# Designing a minibinder against coproporphyrinogen III oxidase

The target was coproporphyrinogen III oxidase from [Ruminococcus] lactaris.

Target sequence: MALEHCFSIIKNKEKIEKVNIPDDFINYIKDSLFWIVSSWNGKTLKSGLPYYGEALISDEELVKFKTILEKWRGLFSLGTEEINLTGDFLIDEMKYEKVIYKKCELLNILDGLLQLCDKAECLKADILYEGI

Starting binder sequence: GLMSLLNKMLKSVGGISKKDRQRLLRRLAEYKKEIKKLFYLSQMEAAIQLYYIVKKVVEEEGVKVSEQMLKKHVNRMVWAAFNQGELEEVRNN

Modelled complex:
């Protein structure tokens, strides 16, 4: 089973629509995700998104999240047909993990997430993030 | 706490039955004091040392796992503890 992070539209405590995002993609952009403040496990406002747990992205932070994704989309669109995402450093191999995506796959991931964000804004709803 | 994070980490590795995972967790509980001490080191040192403890337990219990996936997800657990506010809970529970 592939590791995926789940983003859902939540309105009136009901999940309306969701997208699943590969773990390697989230790991690549994770530093920029620390710029978002979210409600962790329904209680605590913290920077970022919990790797193990859930969070709500609301209001102005949803707009910020959408903007971050738009900038990533812009950057990836400048890439070659295949884009190599550098992952974790593998100490026993003394090299970085490499994950290769087709550019169209990366853009499709971002388009799906951006469409989810747009719909959440239209519905005046939150985005529920569910980590691993 | 610590055992909850270890459980989540083992689930993420993949290819481990629920029965084997519970067996591994029981054995890892025997190392709880030693593992907690690791989280007073640097993130890199904690990840390296935790990996060897987990690998030792996995080998002793005869559970087949991808060594690469095990290392990857130990690193992710340690990162989450240091960077996402789990450090105090790991150290104390």
């Amino acid at each position: 089973m592939a590791l995926e992070h789940c983003f859902s539209i939540i309105k009136n405590k009901e999940k309306i629509e969701k997208v699943n995002i590969p773990d390697d993609f989230i790991n690549y952009i994770k530093d920029s995700l620390f710029w978002i403040v979210s409600s962790w496990n329904g209680k605590t406002l913290k920077s970022g998104l919990p790797y193990y747990g859930e969070a709500l992205i609301s209001d102005e932070e949803l707009v910020k999240f959408k903007t971050i994704l738009e900038k990533w989309r812009g950057l990836f669109s400048l890439g070659t047909e295949e884009i190599n995402l550098t992952g974790d450093f593998l100490i026993d191999e003394m090299k970085y993990e490499k994950v290769i995506y087709k550019k169209c796959e990366l853009l499709n991931i971002l388009d799906g997430l951006l469409q989810l964000c747009d719909k959440a804004e239209c519905l005046k709803a939150d985005i529920l993030y569910e980590g691993i | 706490g610590l055992m909850s994070l270890l459980n989540k980490m083992l689930k993420s590795v993949g290819g481990i039955s629920k029965k084997d995972r519970q067996r591994l967790l029981r054995r890892l509980a025997e190392y709880k004091k030693e593992i907690k001490k690791l989280f007073y080191l640097s993130q890199m040192e904690a990840a390296i040392q935790l990996y060897y403890i987990v690998k030792k337990v996995v080998e002793e219990e005869g559970v087949k796992v991808s060594e690469q996936m095990l290392k990857k997800h130990v690193n992710r657990m340690v990162w989450a503890a240091f960077n996402q506010g789990e450090l105090e809970e790991v150290r104390n529970n």

All structures and binding effects here were computed rather than measured, so they could be mistaken.

## Trial 1: M44Y, I48V, Q68F and Q84F

Binder M44 and I48, on helix 3, lay against target I91, while Q68 on helix 4 had no steady partner. Binder loop residue Q84 nestled against target W40, P50 and Y51 and hydrogen-bonded to the backbone of L49 and Y51.

Predicted affinity after these mutations was sharply reduced, and the binder could no longer be placed reliably. Phenylalanine cannot make glutamine's hydrogen bonds, which may have mattered, but no single mutation could be blamed.

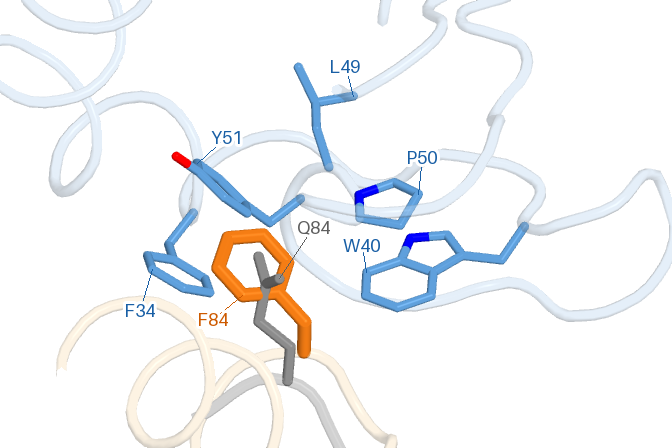
Q84F near target W40, L49, P50 and Y51, with the old side chain gray, the new one orange and target residues blue. Throughout, dashed lines are the polar contacts of just the one model drawn; a bond that most other predictions lack is treated as absent in the text.

## Trial 2: R76K

Binder R76, on helix 4, formed salt bridges with target D23 and D88, rested against N27 and Y51, and hydrogen-bonded to Y51.

Next to the parent sequence, the R76K variant was predicted to bind about equally well. Lysine kept the target D88 bridge and Y51 contact and hydrogen-bonded to N27, but lost D23 and sat near the like charge of K30. Some contacts elsewhere dropped out too. Keeping a positive charge may have been enough. The parent retained R76.

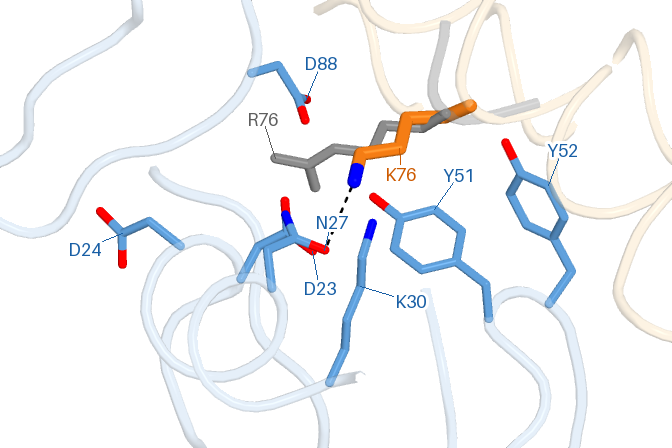
R76K among target D23, N27, K30, Y51 and D88.

## Trial 3: L5Y

Binder L5, on helix 1, leaned against target Y52.

The L5Y variant was essentially no different from the parent sequence in computed binding, and was set aside. Tyrosine met the same target ring, suggesting that either bulky side chain could cover it.

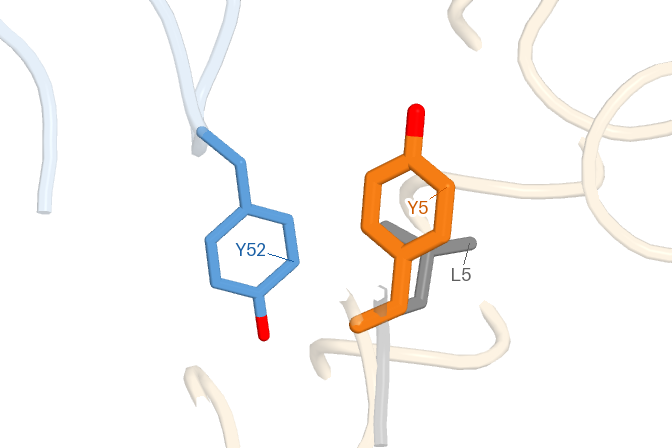
L5Y beside target Y52.

## Trial 4: Q68K

Binder Q68, on helix 4, had no consistent contact with the target.

Modelled affinity after Q68K was about unchanged. Lysine only grazed target E97, perhaps too loosely for the opposite charges to help. Q68 stayed.

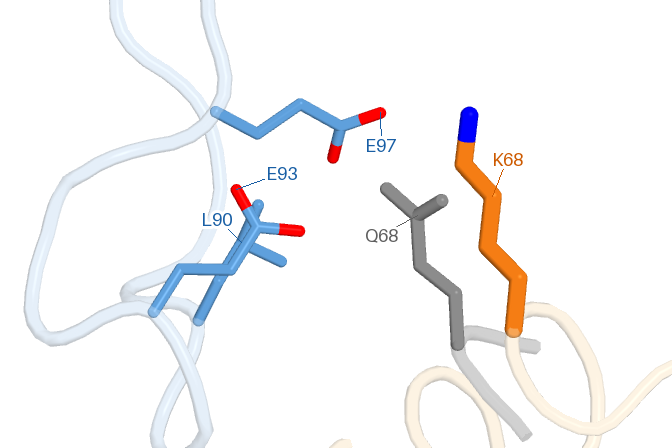
Q68K near target L90, E93 and E97.

## Trial 5: Q84H

Here binder Q84, which touched target W40 and P50 and hydrogen-bonded to the L49 and Y51 backbone, was changed alone.

Compared with the parent sequence, Q84H was predicted to bind worse, and it was dropped. No dependable arrangement of the complex emerged. Histidine is polar, but its shorter, stiffer side chain probably could not reproduce the amide's bonding geometry.

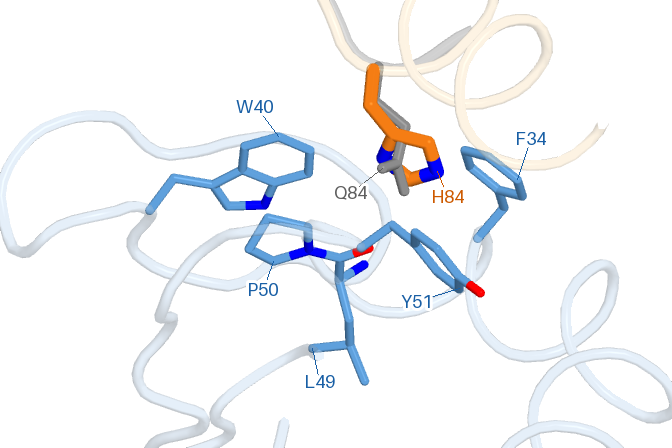
Q84H with target W40, L49, P50 and Y51.

## Trial 6: A80V

Binder A80, on helix 4, set its methyl group against target Y52.

The A80V variant was a stronger predicted binder than the parent sequence. Valine reached both target Y51 and Y52, so its branched hydrophobic side chain likely filled space that alanine left open. A80V was carried forward.

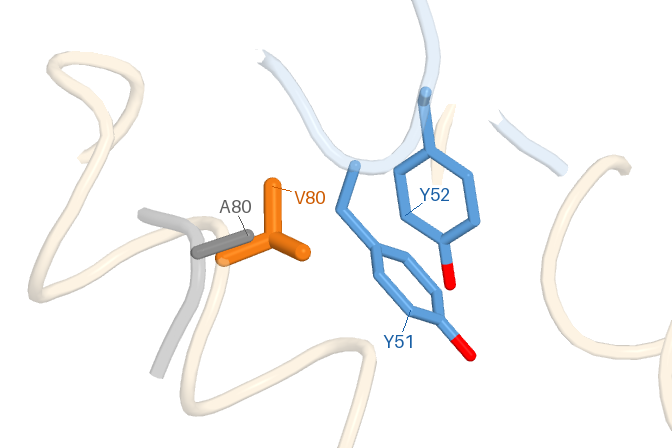
A80V beside target Y51 and Y52.

## Trial 7: K72E

Binder K72, on helix 4, formed a salt bridge with target D24.

Computed affinity after K72E was greatly reduced, and the binder's position became uncertain. With target D23, D24 and E97 nearby, reversing the charge probably turned attraction into repulsion. K72 was retained.

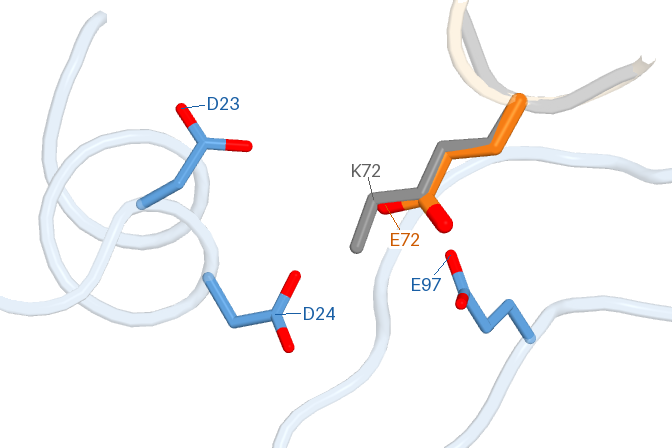
K72E, with the variant laid onto the earlier design's pose, near target D23, D24 and E97.

## Trial 8: L2I, W79F, V80A and Q84D

Binder L2, on helix 1, had no steady target contact. On helix 4, W79 lay against target K30, and V80 against target Y51 and Y52. Binder Q84 hydrogen-bonded to the target backbone at L49 and Y51.

Next to the parent sequence, this variant was expected to bind worse. I2 still had no partner, and F79 touched target K30 and F34. A80 lost target Y51, while D84 lost the bond to target L49. Undoing A80V plausibly hurt, as might using aspartate, which is shorter than glutamine and lacks its hydrogen-bond donor. The effects were not separated, and none of the mutations was kept.

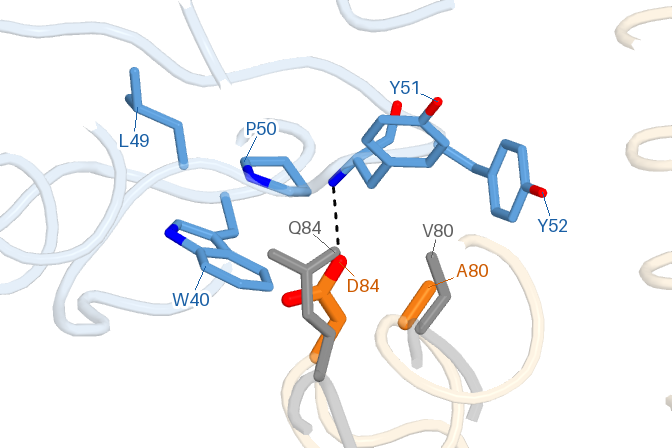
Q84D and V80A with target W40, L49, P50, Y51 and Y52.

## Trial 9: S12A and K71Q

Binder S12, on helix 1, brushed target L3, Y52 and I132. Binder K71, on helix 4, lay against target D92 in a salt bridge.

The double mutant was predicted to be a stronger binder than the parent sequence. A12 lightly touched target L3 and I132. Q71 contacted target L90 and D92 and hydrogen-bonded to D92 and the I91 backbone. The binder's own Y51, on helix 3, also gained contact with target I91 and a hydrogen bond to D92. This network may have outweighed the lost salt bridge, though S12A could have contributed. Both mutations were carried forward.

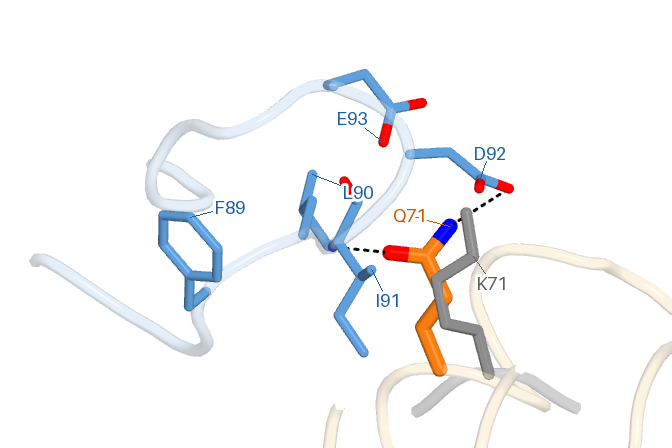
K71Q alongside target F89, L90, I91 and D92.

## Trial 10: H73Q

Binder H73, on helix 4, rested on target L3.

Predicted affinity after H73Q improved, and the mutation joined the parent sequence. Glutamine made only glancing contact with target L3, D23, Y51 and Y52. Elsewhere, binder Q68 settled against target L90 and binder K72 against target D88 and E97, while binder R76 lost its hydrogen bond to target Y51. Glutamine's own contacts did not explain the gain; possibly it let the helix seat better.

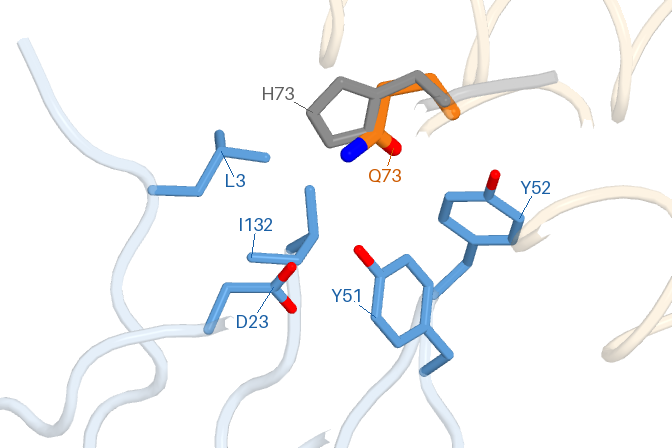
H73Q among target L3, D23, Y51 and Y52.

## Trial 11: K33E, I48M, E67N and Q68K

Binder K33, on helix 2, had no steady partner, and I48 touched target I91. On helix 4, E67 sat near the like charge of target D92, while Q68 now touched target L90 and hydrogen-bonded to E97.

Against the parent sequence, this variant was modelled as binding better. E33 remained unengaged, M48 kept the target I91 contact, and N67 skimmed target D92. K68 lay along target L90 and E97, forming a salt bridge with the latter. Removing a repulsion and adding an attraction likely suited this acidic patch. Q68K alone had been neutral in an earlier parent, so either its context mattered or the other mutations supplied the gain. All four were kept.

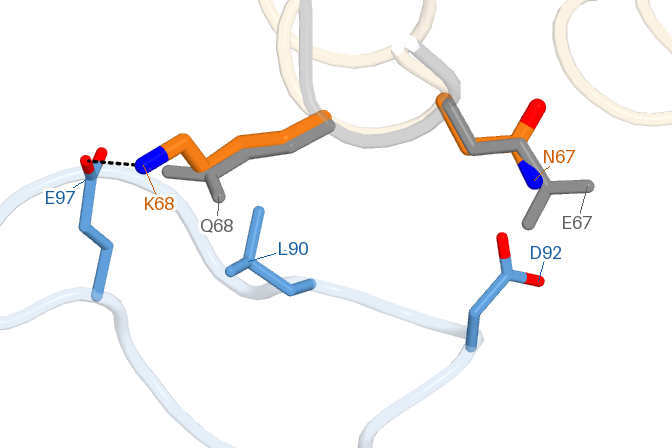
Q68K and E67N near target L90, D92 and E97.

## Trial 12: W79F

Binder W79 now covered K30 and F34 on a target helix.

The W79F variant was about the same as the parent sequence in predicted binding. The smaller ring kept target K30 but lost F34, suggesting that the F34 contact added little. W79 stayed.

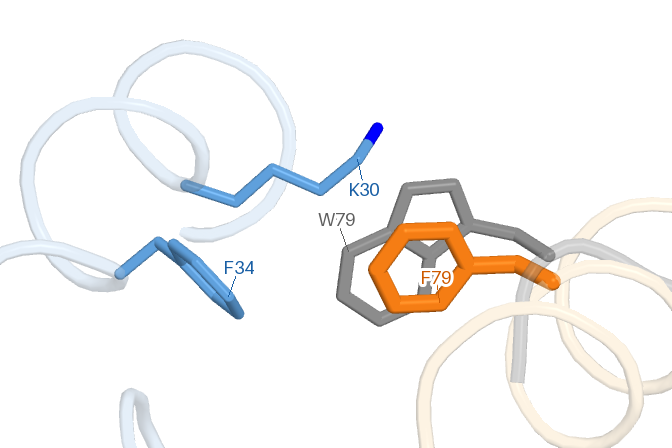
W79F beside target K30 and F34.

## Trial 13: A12L, N75S, R76M and N83H

Binder A12 grazed target L3 and I132. On helix 4, N75 hydrogen-bonded to target D88, R76 bridged target D23 and D88 while touching N27 and Y51, and N83 brushed target F34.

Computed affinity after these mutations fell steeply. L12 fitted against target Y52 and I132, and H83 against target F34. However, S75 lost its hydrogen bond and M76 kept only target Y51. Binder K72 also exchanged its bridge to target E97 for one to D23. Stripping the polar partners from target D88 was a plausible cause, consistent with lysine being tolerated at position 76, but no mutation was isolated. The set was discarded.

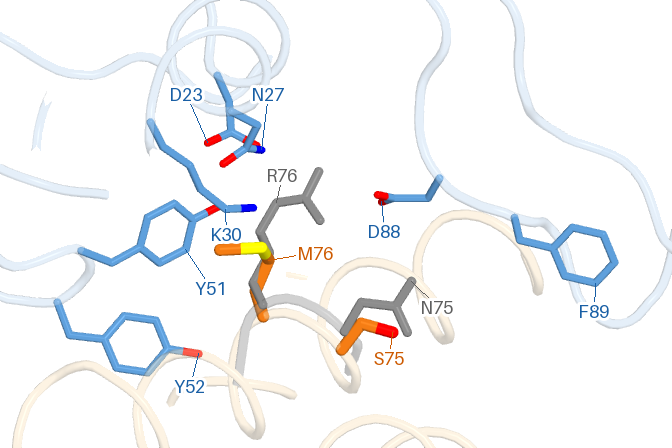
R76M and N75S with target D23, N27, Y51 and D88.

## Trial 14: M77V

Binder M77, on helix 4, made only faint contact with target Y52.

Next to the parent sequence, M77V was predicted to bind about equally well. Valine sat more closely against target Y52, while binder Q73 lost a hydrogen bond to target Y51 that had appeared in trial 11. These changes may have cancelled, or both been minor. M77 stayed.

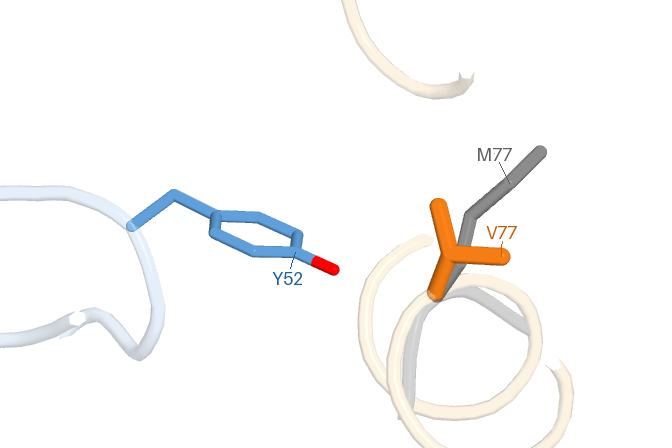
M77V beside target Y52.

## Trial 15: Q84L

Binder Q84 still lay against target W40 and P50 and bonded to the backbone of L49 and Y51.

The Q84L variant was a weaker predicted binder than the parent sequence and was dropped. Leucine kept target W40 and P50 and added F34, but the backbone bonds disappeared, as did the bond from binder Q73 to target Y51. Extra hydrophobic contact apparently could not replace the amide. Together with Q84H, this suggested a need for precisely placed hydrogen bonds.

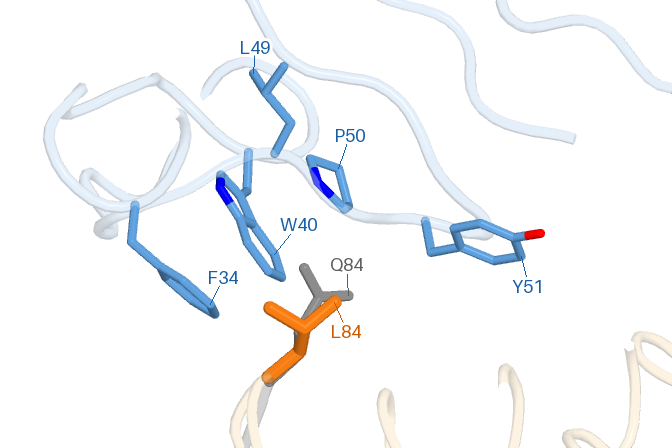
Q84L among target F34, W40, L49, P50 and Y51.

## Trial 16: N83R

Binder N83, at the end of helix 4, only just reached target F34.

Expected affinity after N83R was essentially unchanged. Arginine lay more fully against target F34, and the bond from binder Q73 to target Y51 was again absent. More contact with F34 seemed to offer little, and N83 remained.

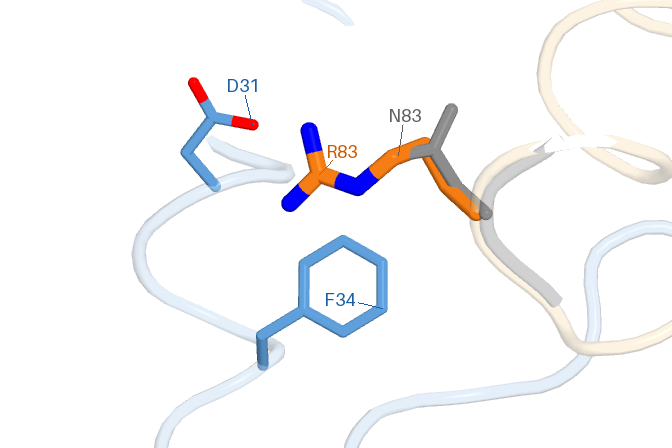
N83R near target D31 and F34.

## Trial 17: K8L, K55I, Q71M and M77H

Binder K8, on helix 1, rested against target Y52, which binder M77 also brushed. K55, on binder helix 3, formed a salt bridge with target D92. Binder Q71 touched target L90 and I91 and hydrogen-bonded to the backbone of F89 and I91.

Relative to the parent sequence, this variant was predicted to bind far worse, and it was discarded. The complex was too uncertain for new contacts to be read. Isoleucine and methionine could not reproduce the polar interactions of K55 and Q71, a possible explanation, though the mutations near target Y52 might also have hurt.

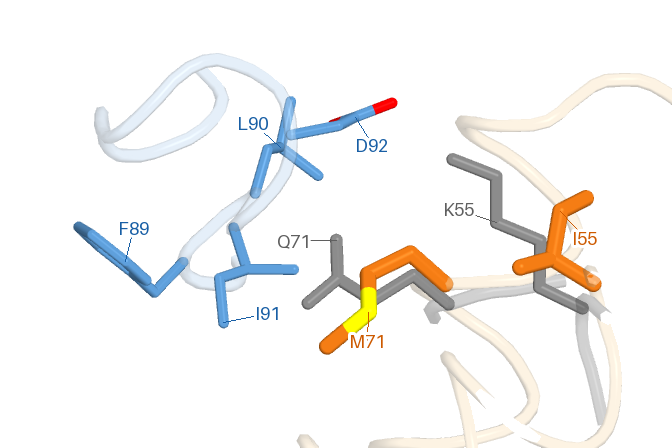
Q71M and K55I with target F89, L90, I91 and D92.

## Trial 18: W79D

The large ring of binder W79 lay across target K30 and F34.

The W79D variant was about level with the parent sequence in modelled binding. Aspartate gave up that packing and formed a salt bridge with target K30, which may have compensated. Alternatively, since phenylalanine was also tolerated, the position may have contributed little. W79 was retained.

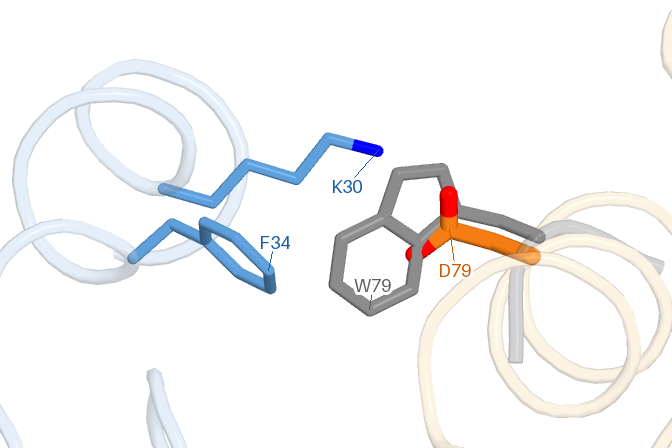
W79D beside target K30 and F34.

## The best design and what the predictions favored

The best design came from trial 11. It carried S12A, K33E, I48M, E67N, Q68K, K71Q, H73Q and A80V, had a confidently modelled interface, and was predicted to bind far better than the start.

Final sequence: GLMSLLNKMLKAVGGISKKDRQRLLRRLAEYKEEIKKLFYLSQMEAAMQLYYIVKKVVEEEGVKVSNKMLQKQVNRMVWVAFNQGELEEVRNN

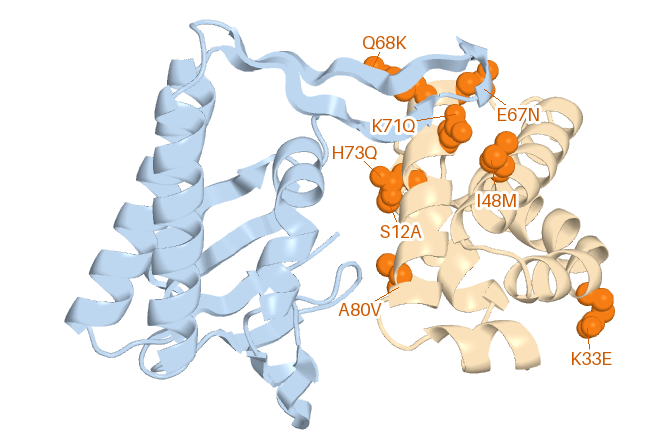
The whole final complex, with the target pale blue, the binder pale orange and side chains that differ from the start as orange spheres.

Binder helix 4 carried most of the interface. The predictions favored positive side chains at 72 and 76, facing target D23, D24, D88 and E97, with arginine or lysine acceptable at 76. In the best design, binder K68 paired with target E97, K55 with target D92 and N75 with target D88, while position 67 was neutral.

They also favored glutamine at binder 84 and, less certainly, at 71, where its amide could bond to the target backbone. Glutamine was preferred over histidine at 73, and valine over alanine at 80, against target Y51 and Y52. Binder M48 and Y52 supplied hydrophobic cover for target I91. Binder positions 5, 77, 79 and 83 tolerated the single mutations tried, without predicted gain.

The predictions argued against a negative charge at binder 72, replacing Q84, or shrinking V80. More tentatively, since these changes came only in combinations, they argued against removing the polar contacts at 55, 71, 75 and 76.